# Design review: a nanobody against Arabidopsis AMSH-like ubiquitin thioesterase 2

A phenylalanine projecting from a helix marked the centre of this site on the target, AMSH-like ubiquitin thioesterase 2 from Arabidopsis thaliana. All three CDR loops of the starting nanobody converged on it. The structures and binding effects described here all came from computational prediction, and none was measured in a laboratory.

Target sequence: MVTLSSPSPSLSCVENVTCKSSHVSRVLISGTDNINHGESSEAKILRDVHISERLLEDFTELARENTEKDLETCGTLAAFLERGIFYVTTLIIPKQESTSNSCQAMNEVEVFSIQNERELYPVGWIHTHPSQGCFMSSVDLHTHYSYQVMVPEAFAIVVAPTDSSKSYGIFKLTDPGGMEVLRGCSETGFHPHKEPEDGNPVYEHCSNVYKNSNLRFEIFDLR

Starting nanobody, numbered sequentially along its chain: DVQLVESGGGLVQAGGSLRLSCAASGFAFSFSPMYWGRQAPGKGREWVSGIWVSGNITAYASSVKGRFTISRDNAKNTLYLQMNNLKPEDTALYYCAKFNLGSGSPHYWGQGTQVTVSS

Here is the predicted structure of the unmutated complex.
């Protein structure tokens, strides 16, 4: 378990992003223009999300034994909200049953208890693709829909250590396109999804997620 | 077994109000996020509103935001939906559902309660 031994970023650090740009950086997704990943002032406003710069490395290490056995590992991400910014301070690794392409949490009551006691927002989840590429499967999209209906800023991190082109991605369903497709889909298991009516993809990488070098987080490994 | 029983539906004039209830049993209600959904005749299911475990986080479909209020009473294992300023397009079978943590897991739904809004 990683405990917070250093101070979390202060509110003043967040308020002065320009003055603090050296320790806060936007998470870049390959193949896109940096300008399109900058602050958007369009009518569809998502609040910024800060993650620890160590989150991916620490999760990858926690998942190492499963990954070596070609088994997925999954966890939930929880954040506090302050002055319009979500700070991801908590990673919960539930007791779980995994296959090479799925991961099922087994102790939901304990996971939700931790989130509730700490008054945290359920802003997302993270899982590995031990031998598959960096993408969201149809099953992953249905899982993510359940988060995104509750918190529009919710995101999914896929860690794909064997994908030579992209070792991780941070994704969301497109809104309204992907959200409408998933809302109308009652199927379970691996199934193809229809294209959204507006011509957008079903899911996309997030543009509002930032690494924050001053942000620490706690890990609850419940396995 | 999970059991969800909805009540409070009925016939109401446009502009009126109704309060729906969902009595829950067979699971740890106070530690479960809950939804309201609806299905109008000839249409797919529509998520309406959701509420997190303590009631501290709520969310609403754009079509109902500002008119509907979701709440819960964890001591009574009951979920509520206060529906104000009802419109004919709100006519549907309303059901509550339990959120499941995990990929591809089916929601547990009640049988639903009919809401009919006359113009």
């Amino acid at each position: 378990m990683v405990t917070l031994s250093s101070p979390s970023p202060s509110l003043s650090c967040v308020e002065n992003v320009t003055c603090k740009s050296s320790h806060v950086s936007r998470v870049l997704i390959s193949g896109t223009d940096n300008i399109n990943h900058g602050e958007s002032s369009e009518a569809k406003i998502l609040r910024d999300v800060h993650i620890s710069e160590r989150l991916l490395e620490d999760f990858t290490e926690l998942a190492r034994e499963n990954t070596e056995k070609d088994l997925e590992t999954c966890g939930t991400l929880a954040a506090f909200l302050e002055r319009g910014i979500f700070y991801v301070t908590t990673l919960i690794i539930p007791k779980q049953e995994s296959t090479s392409n799925s991961c099922q949490a087994m102790n939901e009551v304990e996971v939700f208890s931790i989130q509730n006691e700490r008054e945290l927002y359920p802003v997302g989840w993270i899982h590995t693709h031990p031998s598959q590429g960096c993408f969201m499967s149809s099953v992953d999209l249905h899982t993510h829909y359940s988060y995104q209906v509750m918190v529009p800023e919710a995101f999914a991190i896929v860690v794909a250590p064997t994908d030579s082109s992209k070792s991780y991605g941070i994704f969301k369903l497109t809104d309204p396109g992907g959200m409408e497709v998933l809302r109308g889909c009652s199927e379970t298991g691996f199934h193809p999804h229809k294209e959204p009516e507006d011509g957008n993809p079903v899911y996309e990488h997030c543009s509002n997620v930032y690494k924050n070098s001053n942000l620490r987080f706690e890990i609850f490994d419940l396995r | 077994d999970v059991q969800l029983v909805e009540s409070g539906g009925g016939l109401v004039q446009a502009g009126g109000s109704l309060r729906l209830s969902c009595a829950a049993s067979g699971f740890a209600f106070s530690f479960s996020p809950m939804y309201w959904g609806r299905q109008a005749p000839g249409k797919g299911r529509e998520w309406v509103s959701g509420i997190w475990v303590s009631g501290n986080i709520t969310a609403y479909a754009s079509s109902v935001k500002g008119r509907f209020t979701i709440s819960r009473d964890n001591a009574k294992n009951t979920l509520y939906l206060q529906m104000n300023n009802l419109k004919p397009e709100d006519t549907a079978l309303y059901y509550c559902a339990k959120f499941n943590l995990g990929s591809g897991s089916p929601h547990y739904w009640g049988q639903g309660t009919q809401v009919t809004v006359s113009s």

That phenylalanine, target Phe112, was surrounded by binder Pro33, Trp52, Val53, Phe99 and Leu101, while binder Lys98 formed a salt bridge with nearby target Glu108. Each round applied a change to the reference, meaning the best design so far, and was judged against it.

## Round 1: F99N

Binder Phe99, in CDR3, lay against target Phe112 and Ser146. For this binder, the prediction was that F99N probably hindered binding, and it was dropped. Asn99 hydrogen-bonded to Ser146 but lost Phe112, suggesting that a small polar group was a poor trade for the ring.

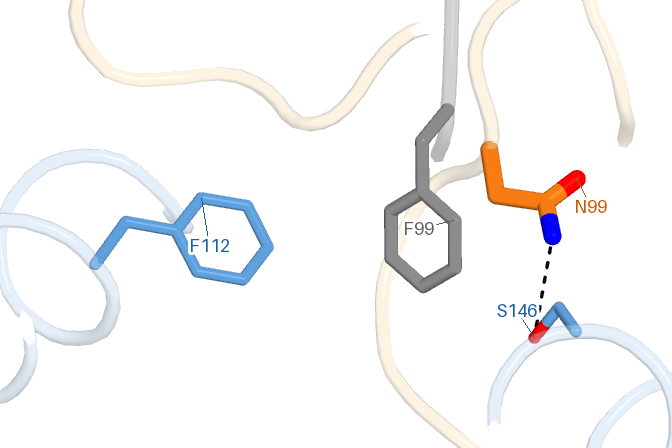
F99N beside target Phe112 and Ser146, with the old side chain gray, the new one orange and target residues blue. Dashes in these pictures mark polar contacts in a single prediction; only those that persist from model to model count as bonds in the text.

## Round 2: G50L

Binder Gly50, in CDR2, only grazed target Met150. The complex bearing G50L was predicted to be far looser than with the reference, so glycine stayed. Leu50 pressed on Met150, while binder Ala59 lost its contact there. The added side chain may have crowded an already fitted patch.

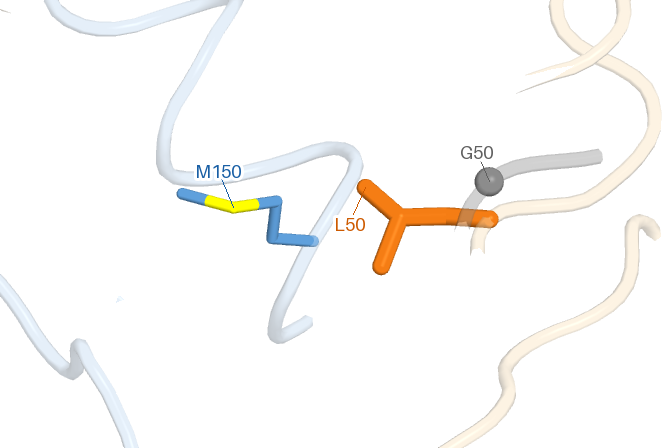
G50L beside target Met150.

## Round 3: G50W

The same glycine, at the fringe of target Met150, next became tryptophan. Incorporating G50W was expected to reduce affinity, and it was not kept. Trp50 reached Met150, but binder Ala59 again lost that residue, and binder Ile57 lost target Tyr121. Crowding fitted both results at position 50, although the contacts did not explain why the larger residue cost less.

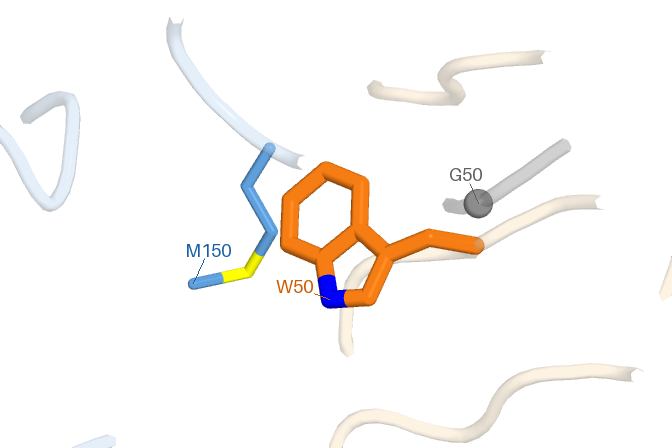
G50W beside target Met150.

## Round 4: F99L

Leucine replaced binder Phe99, which spanned target Phe112 and Ser146. With F99L tried, binding dropped, per the model, and the reference stood. Leu99 kept Ser146 but, like asparagine, missed Phe112. Hydrophobicity alone seemed insufficient without the reach and flat face of an aromatic ring.

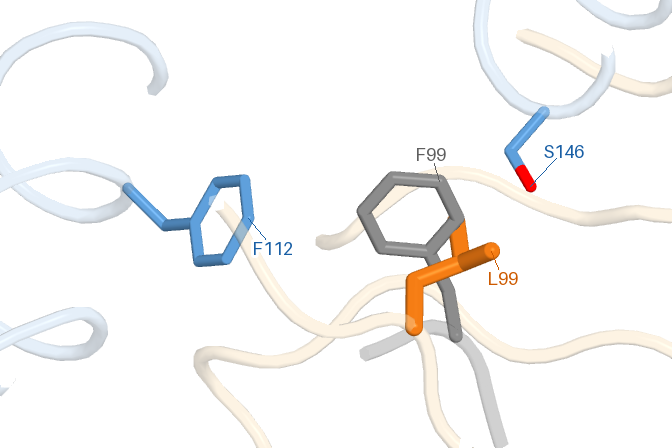
F99L with target Phe112 and Ser146.

## Round 5: G104F

Binder Gly104, in CDR3, made marginal contact with target Val139 and Thr143. For this binder, G104F was computed to be roughly binding-neutral and was not adopted. The ring settled against target Ser102, Val139 and Phe190, and its backbone hydrogen-bonded to target Gln104. However, binder Lys98 lost its salt bridge and binder Phe99 left target Phe112, which may have cancelled the gains.

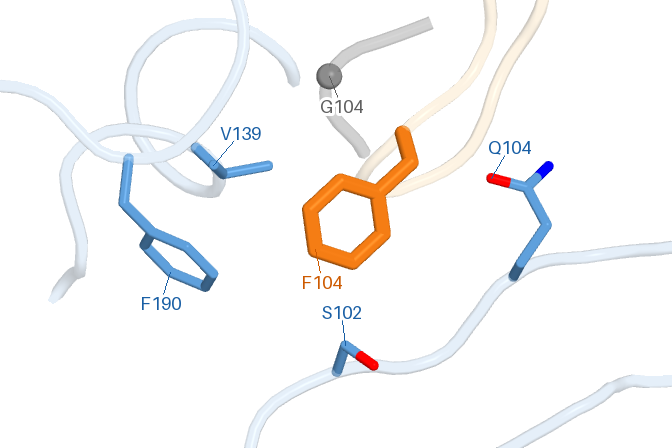
G104F among target Ser102, Gln104, Val139 and Phe190.

## Round 6: H107D

Binder His107, in CDR3, brushed target Ser146. The modelled complex bearing H107D was probably looser than with the reference, so histidine remained. Asp107 found no lasting partner on the target. An unpaired carboxylate near the interface could be costly, but the contacts offered no firm explanation.

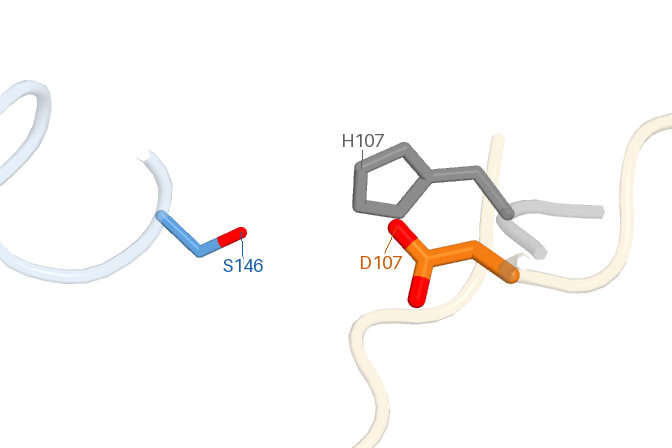
H107D near target Ser146.

## Round 7: V53Q

Binder Val53, in CDR2, rested on target Phe112 and Asn116. Incorporating V53Q was not expected to alter affinity appreciably, and valine was retained. Gln53 still met Asn116 and hydrogen-bonded to the Phe112 backbone, while binder Ser54 lost its bond to Asn116. The polar interactions apparently traded evenly.

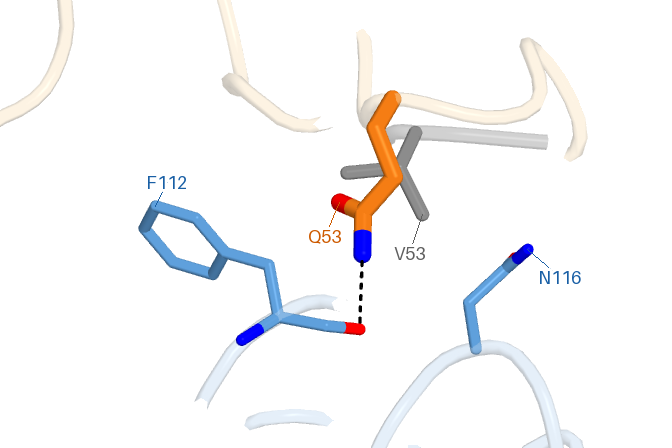
V53Q with target Phe112 and Asn116.

## Round 8: Y35I

Binder Tyr35, in CDR1, hydrogen-bonded to the backbone of target Ser146. When Y35I was tried, modelled binding held steady, leaving the reference in place. Ile35 had no persistent target contact, so the tyrosine's bond seemed dispensable, or was offset by gains elsewhere.

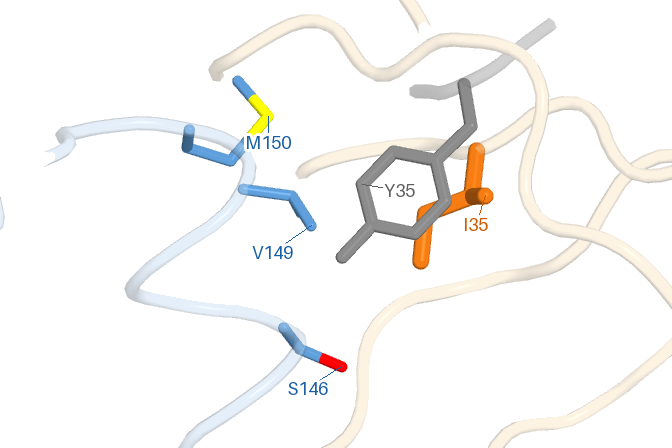
Y35I near target Ser146, Val149 and Met150.

## Round 9: N100R

Binder Asn100, in CDR3, scarcely reached target Glu108. For this binder, N100R was predicted to help binding, and it entered the reference. Arg100 itself only skimmed target Gln104 and Glu108, but new hydrogen bonds joined the binder's Gly102 backbone to target Thr143 and binder His107 to target Ser146. The benefit may have come from a better-seated loop, or from positive charge near Glu108.

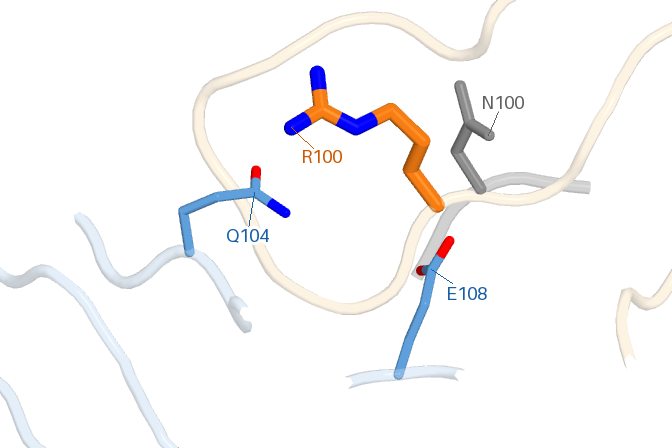
N100R near target Gln104 and Glu108.

## Round 10: F99W

In the new reference, binder Phe99 touched target Phe112, Ser146 and Tyr147. The complex bearing F99W was predicted to be tighter, and the change was carried forward with N100R. Trp99 kept the same partners, while binder Leu101 gained target Pro94 and binder Ser103 gained target Trp125, though some CDR3 backbone hydrogen bonds disappeared. The broader ring plausibly filled the space between the target helices better, consistent with the poorer showing of asparagine and leucine.

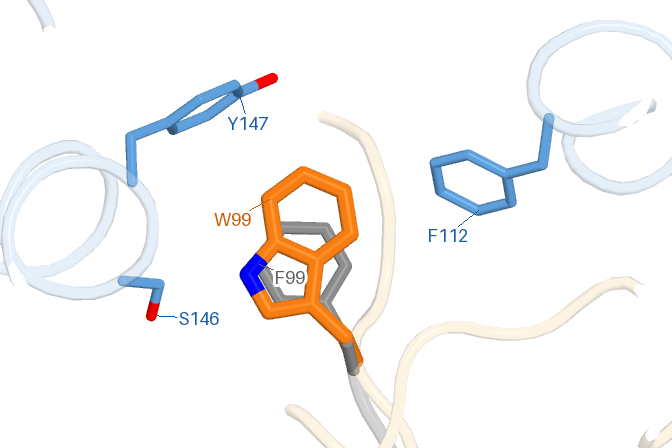
F99W with target Phe112, Ser146 and Tyr147.

## Round 11: S103F

Binder Ser103, in CDR3, touched target Trp125 and hydrogen-bonded to target Asp140 and, backbone to backbone, to target Cys103. Incorporating S103F left predicted affinity about the same, so serine stayed. The ring contacted target Cys74, Cys103, Trp125 and Thr143, but the binder's Gly104 backbone lost its bond to Thr143. Added nonpolar contact seemingly just repaid the lost hydrogen bonds.

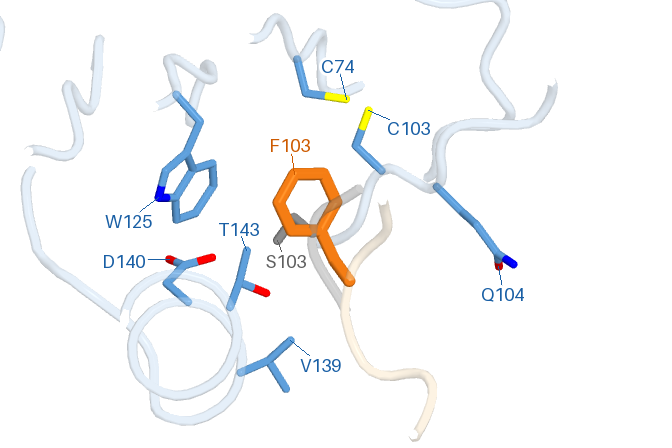
S103F among target Cys74, Cys103, Trp125, Asp140 and Thr143.

## Round 12: G104W

Binder Gly104 now bonded through its backbone to target Thr143. G104W was tried, and binding held level, per the model, so it was set aside. Trp104 reached target Ser102, Val139 and Phe190, and its backbone bonded to target Gln104. Binder Val53 lost target Phe112 and binder Leu101 lost target Pro94, so occupying this patch again appeared to cost contacts elsewhere.

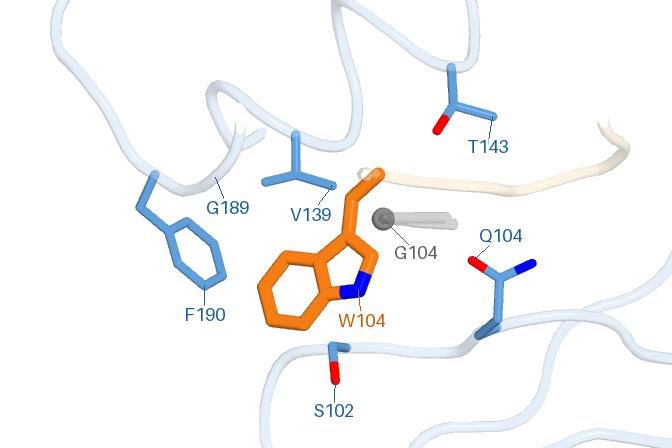
G104W among target Ser102, Gln104, Val139, Thr143 and Phe190.

## Round 13: I57L

Binder Ile57, in CDR2, leaned on Tyr121 in a target strand. For this binder, I57L was computed to help binding slightly, and it joined F99W/N100R in the reference. Leu57 lay against target Pro122 and Met150 instead. Moving the branch point outward probably suited this nonpolar patch, which binder Trp52 also touched.

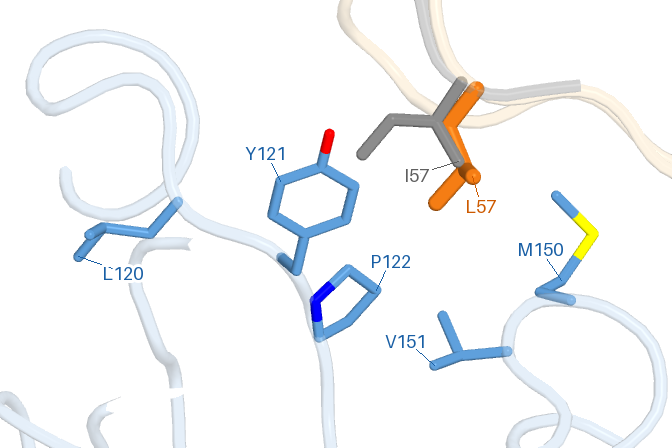
I57L with target Tyr121, Pro122 and Met150.

## Round 14: G104F

Binder Gly104, still bonded to target Thr143, became phenylalanine in the updated reference. The complex bearing G104F was predicted to be looser, and glycine was kept. The ring found its earlier patch plus target Gly189, but binder Trp99 and Leu101 both lost target Phe112. This wider retreat from the central residue may explain why a previously neutral change now carried a cost.

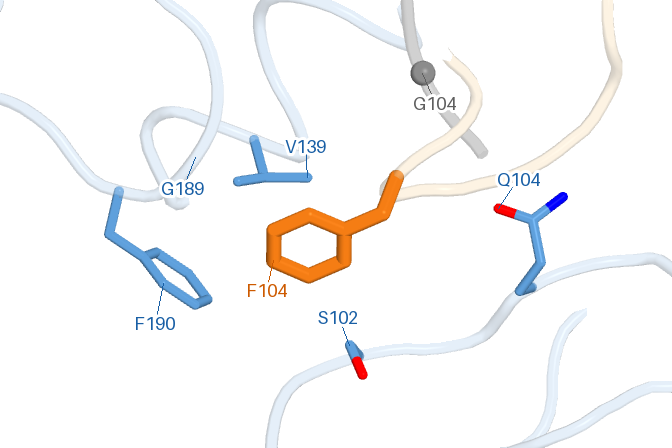
G104F with target Ser102, Val139, Gly189 and Phe190, the old binder laid onto the new pose.

## Round 15: F31L

Binder Phe31, in CDR1, covered target Val109 and Ser113. Incorporating F31L made little difference to expected affinity, and the reference was unchanged. Leu31 held both contacts, suggesting that this helix face needed nonpolar cover but no ring. Binder Leu101 lost target Phe112 without evident penalty.

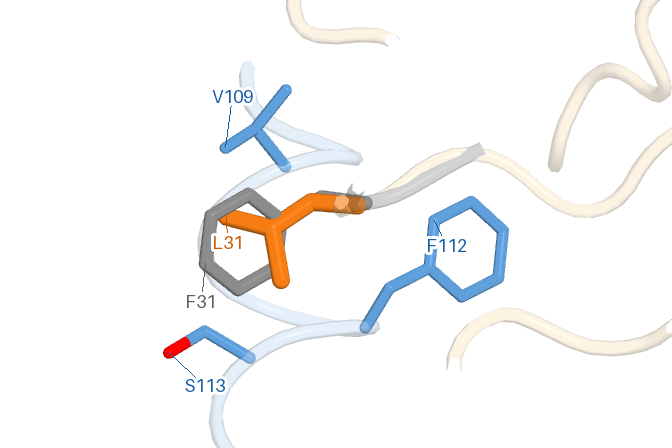
F31L with target Val109, Phe112 and Ser113.

## Round 16: S105N

Binder Ser105, in CDR3, had no stable target contact in this reference. With S105N tried, computed binding stayed about level, and the change was passed over. Asn105 touched target Gln104, while binder Ala28 lost target Val109 and binder Leu101 lost target Pro94. These small shifts presumably balanced out.

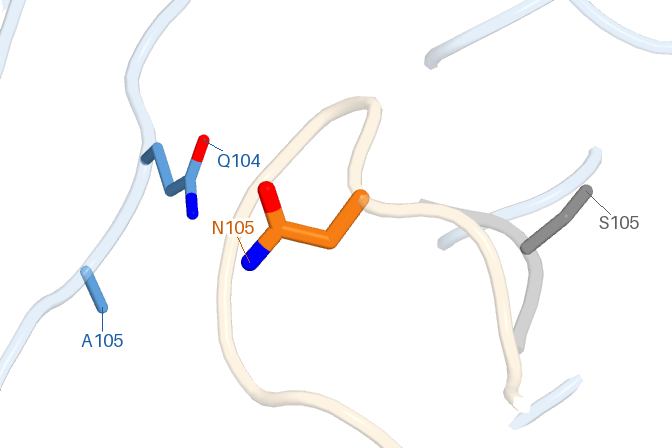
S105N near target Gln104 and Ala105, the old binder laid onto the new pose.

## Round 17: L101F

Binder Leu101, in CDR3, nestled among target Pro94, Ala105, Glu108, Val111 and Phe112, its backbone hydrogen-bonded to Glu108. For this binder, L101F was predicted to hinder binding and was discarded. Phe101 reached target Cys74, Gly75, Thr76 and Tyr147 but gave up Glu108, Val111 and Phe112, and binder Trp99 also lost Phe112. The ring seemed to draw CDR3 away from the central helix.

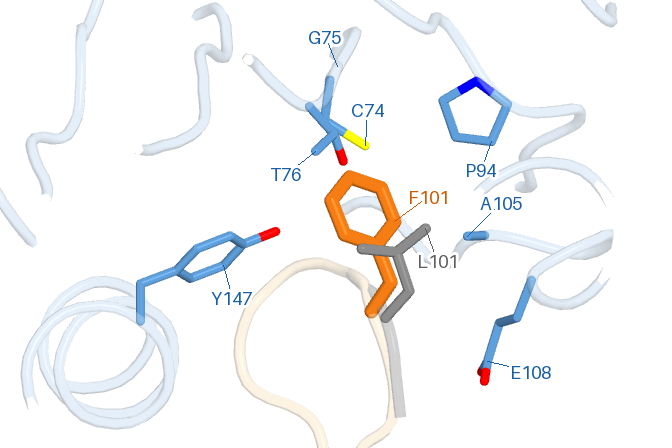
L101F among target Cys74, Gly75, Thr76, Pro94, Ala105 and Tyr147.

## Round 18: L101Y

Tyrosine then replaced binder Leu101 in the same pocket between target Pro94 and the Phe112 helix. The modelled complex bearing L101Y was looser than with the reference, so leucine remained. Tyr101 hydrogen-bonded to the backbones of target Gly75 and Thr76 and kept the bond to target Glu108, yet lost target Val111 and Phe112. Both aromatic variants suggested that leucine's shape mattered more than extra reach.

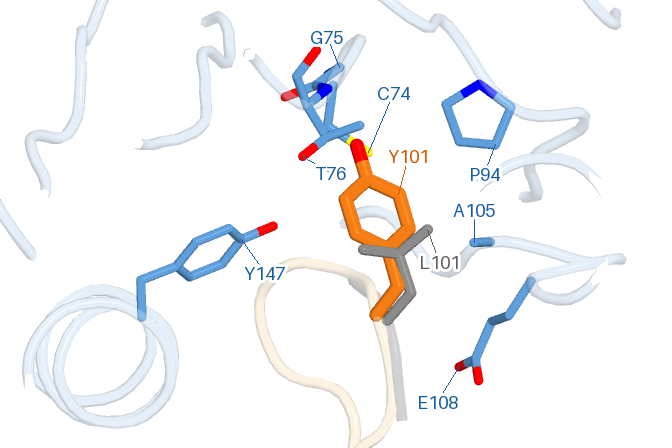
L101Y among target Gly75, Thr76, Pro94, Glu108 and Tyr147.

## The resulting design

The best design overall carried I57L/F99W/N100R. It was predicted to bind far better than the starting nanobody, with a confidently modelled interface.

Final sequence: DVQLVESGGGLVQAGGSLRLSCAASGFAFSFSPMYWGRQAPGKGREWVSGIWVSGNLTAYASSVKGRFTISRDNAKNTLYLQMNNLKPEDTALYYCAKWRLGSGSPHYWGQGTQVTVSS

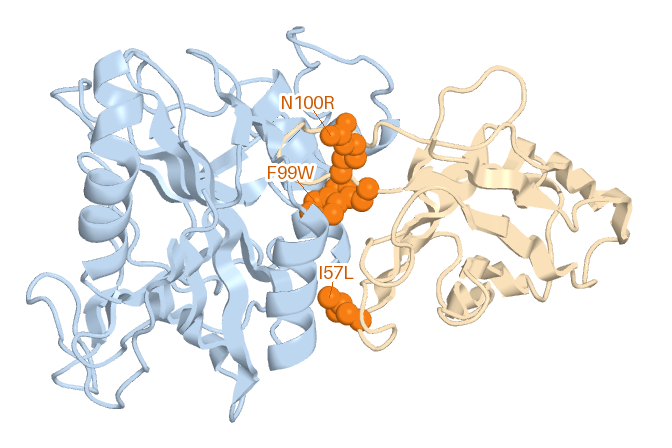
The whole final complex, with the target pale blue, the binder pale orange and the I57L/F99W/N100R side chains as orange spheres.

## What this target wants

The predictions favored a nonpolar collar around target Phe112, formed by binder Pro33, Trp52, Val53, Trp99 and Leu101. Binder position 99 did best with a large aromatic spanning target Phe112, Ser146 and Tyr147, whereas position 101 preferred leucine to either ring tried. Arginine was favored at binder position 100, perhaps indirectly, and leucine slightly at 57, against target Pro122 and Met150. Salt bridges from binder Lys98 to target Glu108 and from binder Glu46 to target Arg183 accompanied this core. Neither was tested directly, nor were binder Pro33 and Trp52.

Binder positions 31, 35, 53, 103 and 105 tolerated the changes tried, without predicted gain. The predictions disfavored bulk at binder Gly50, smaller non-aromatic residues at 99 and probably aspartate at 107, while aromatics at 104 were neutral at best. New contacts at the rim brought no predicted benefit when they came at the expense of packing around target Phe112.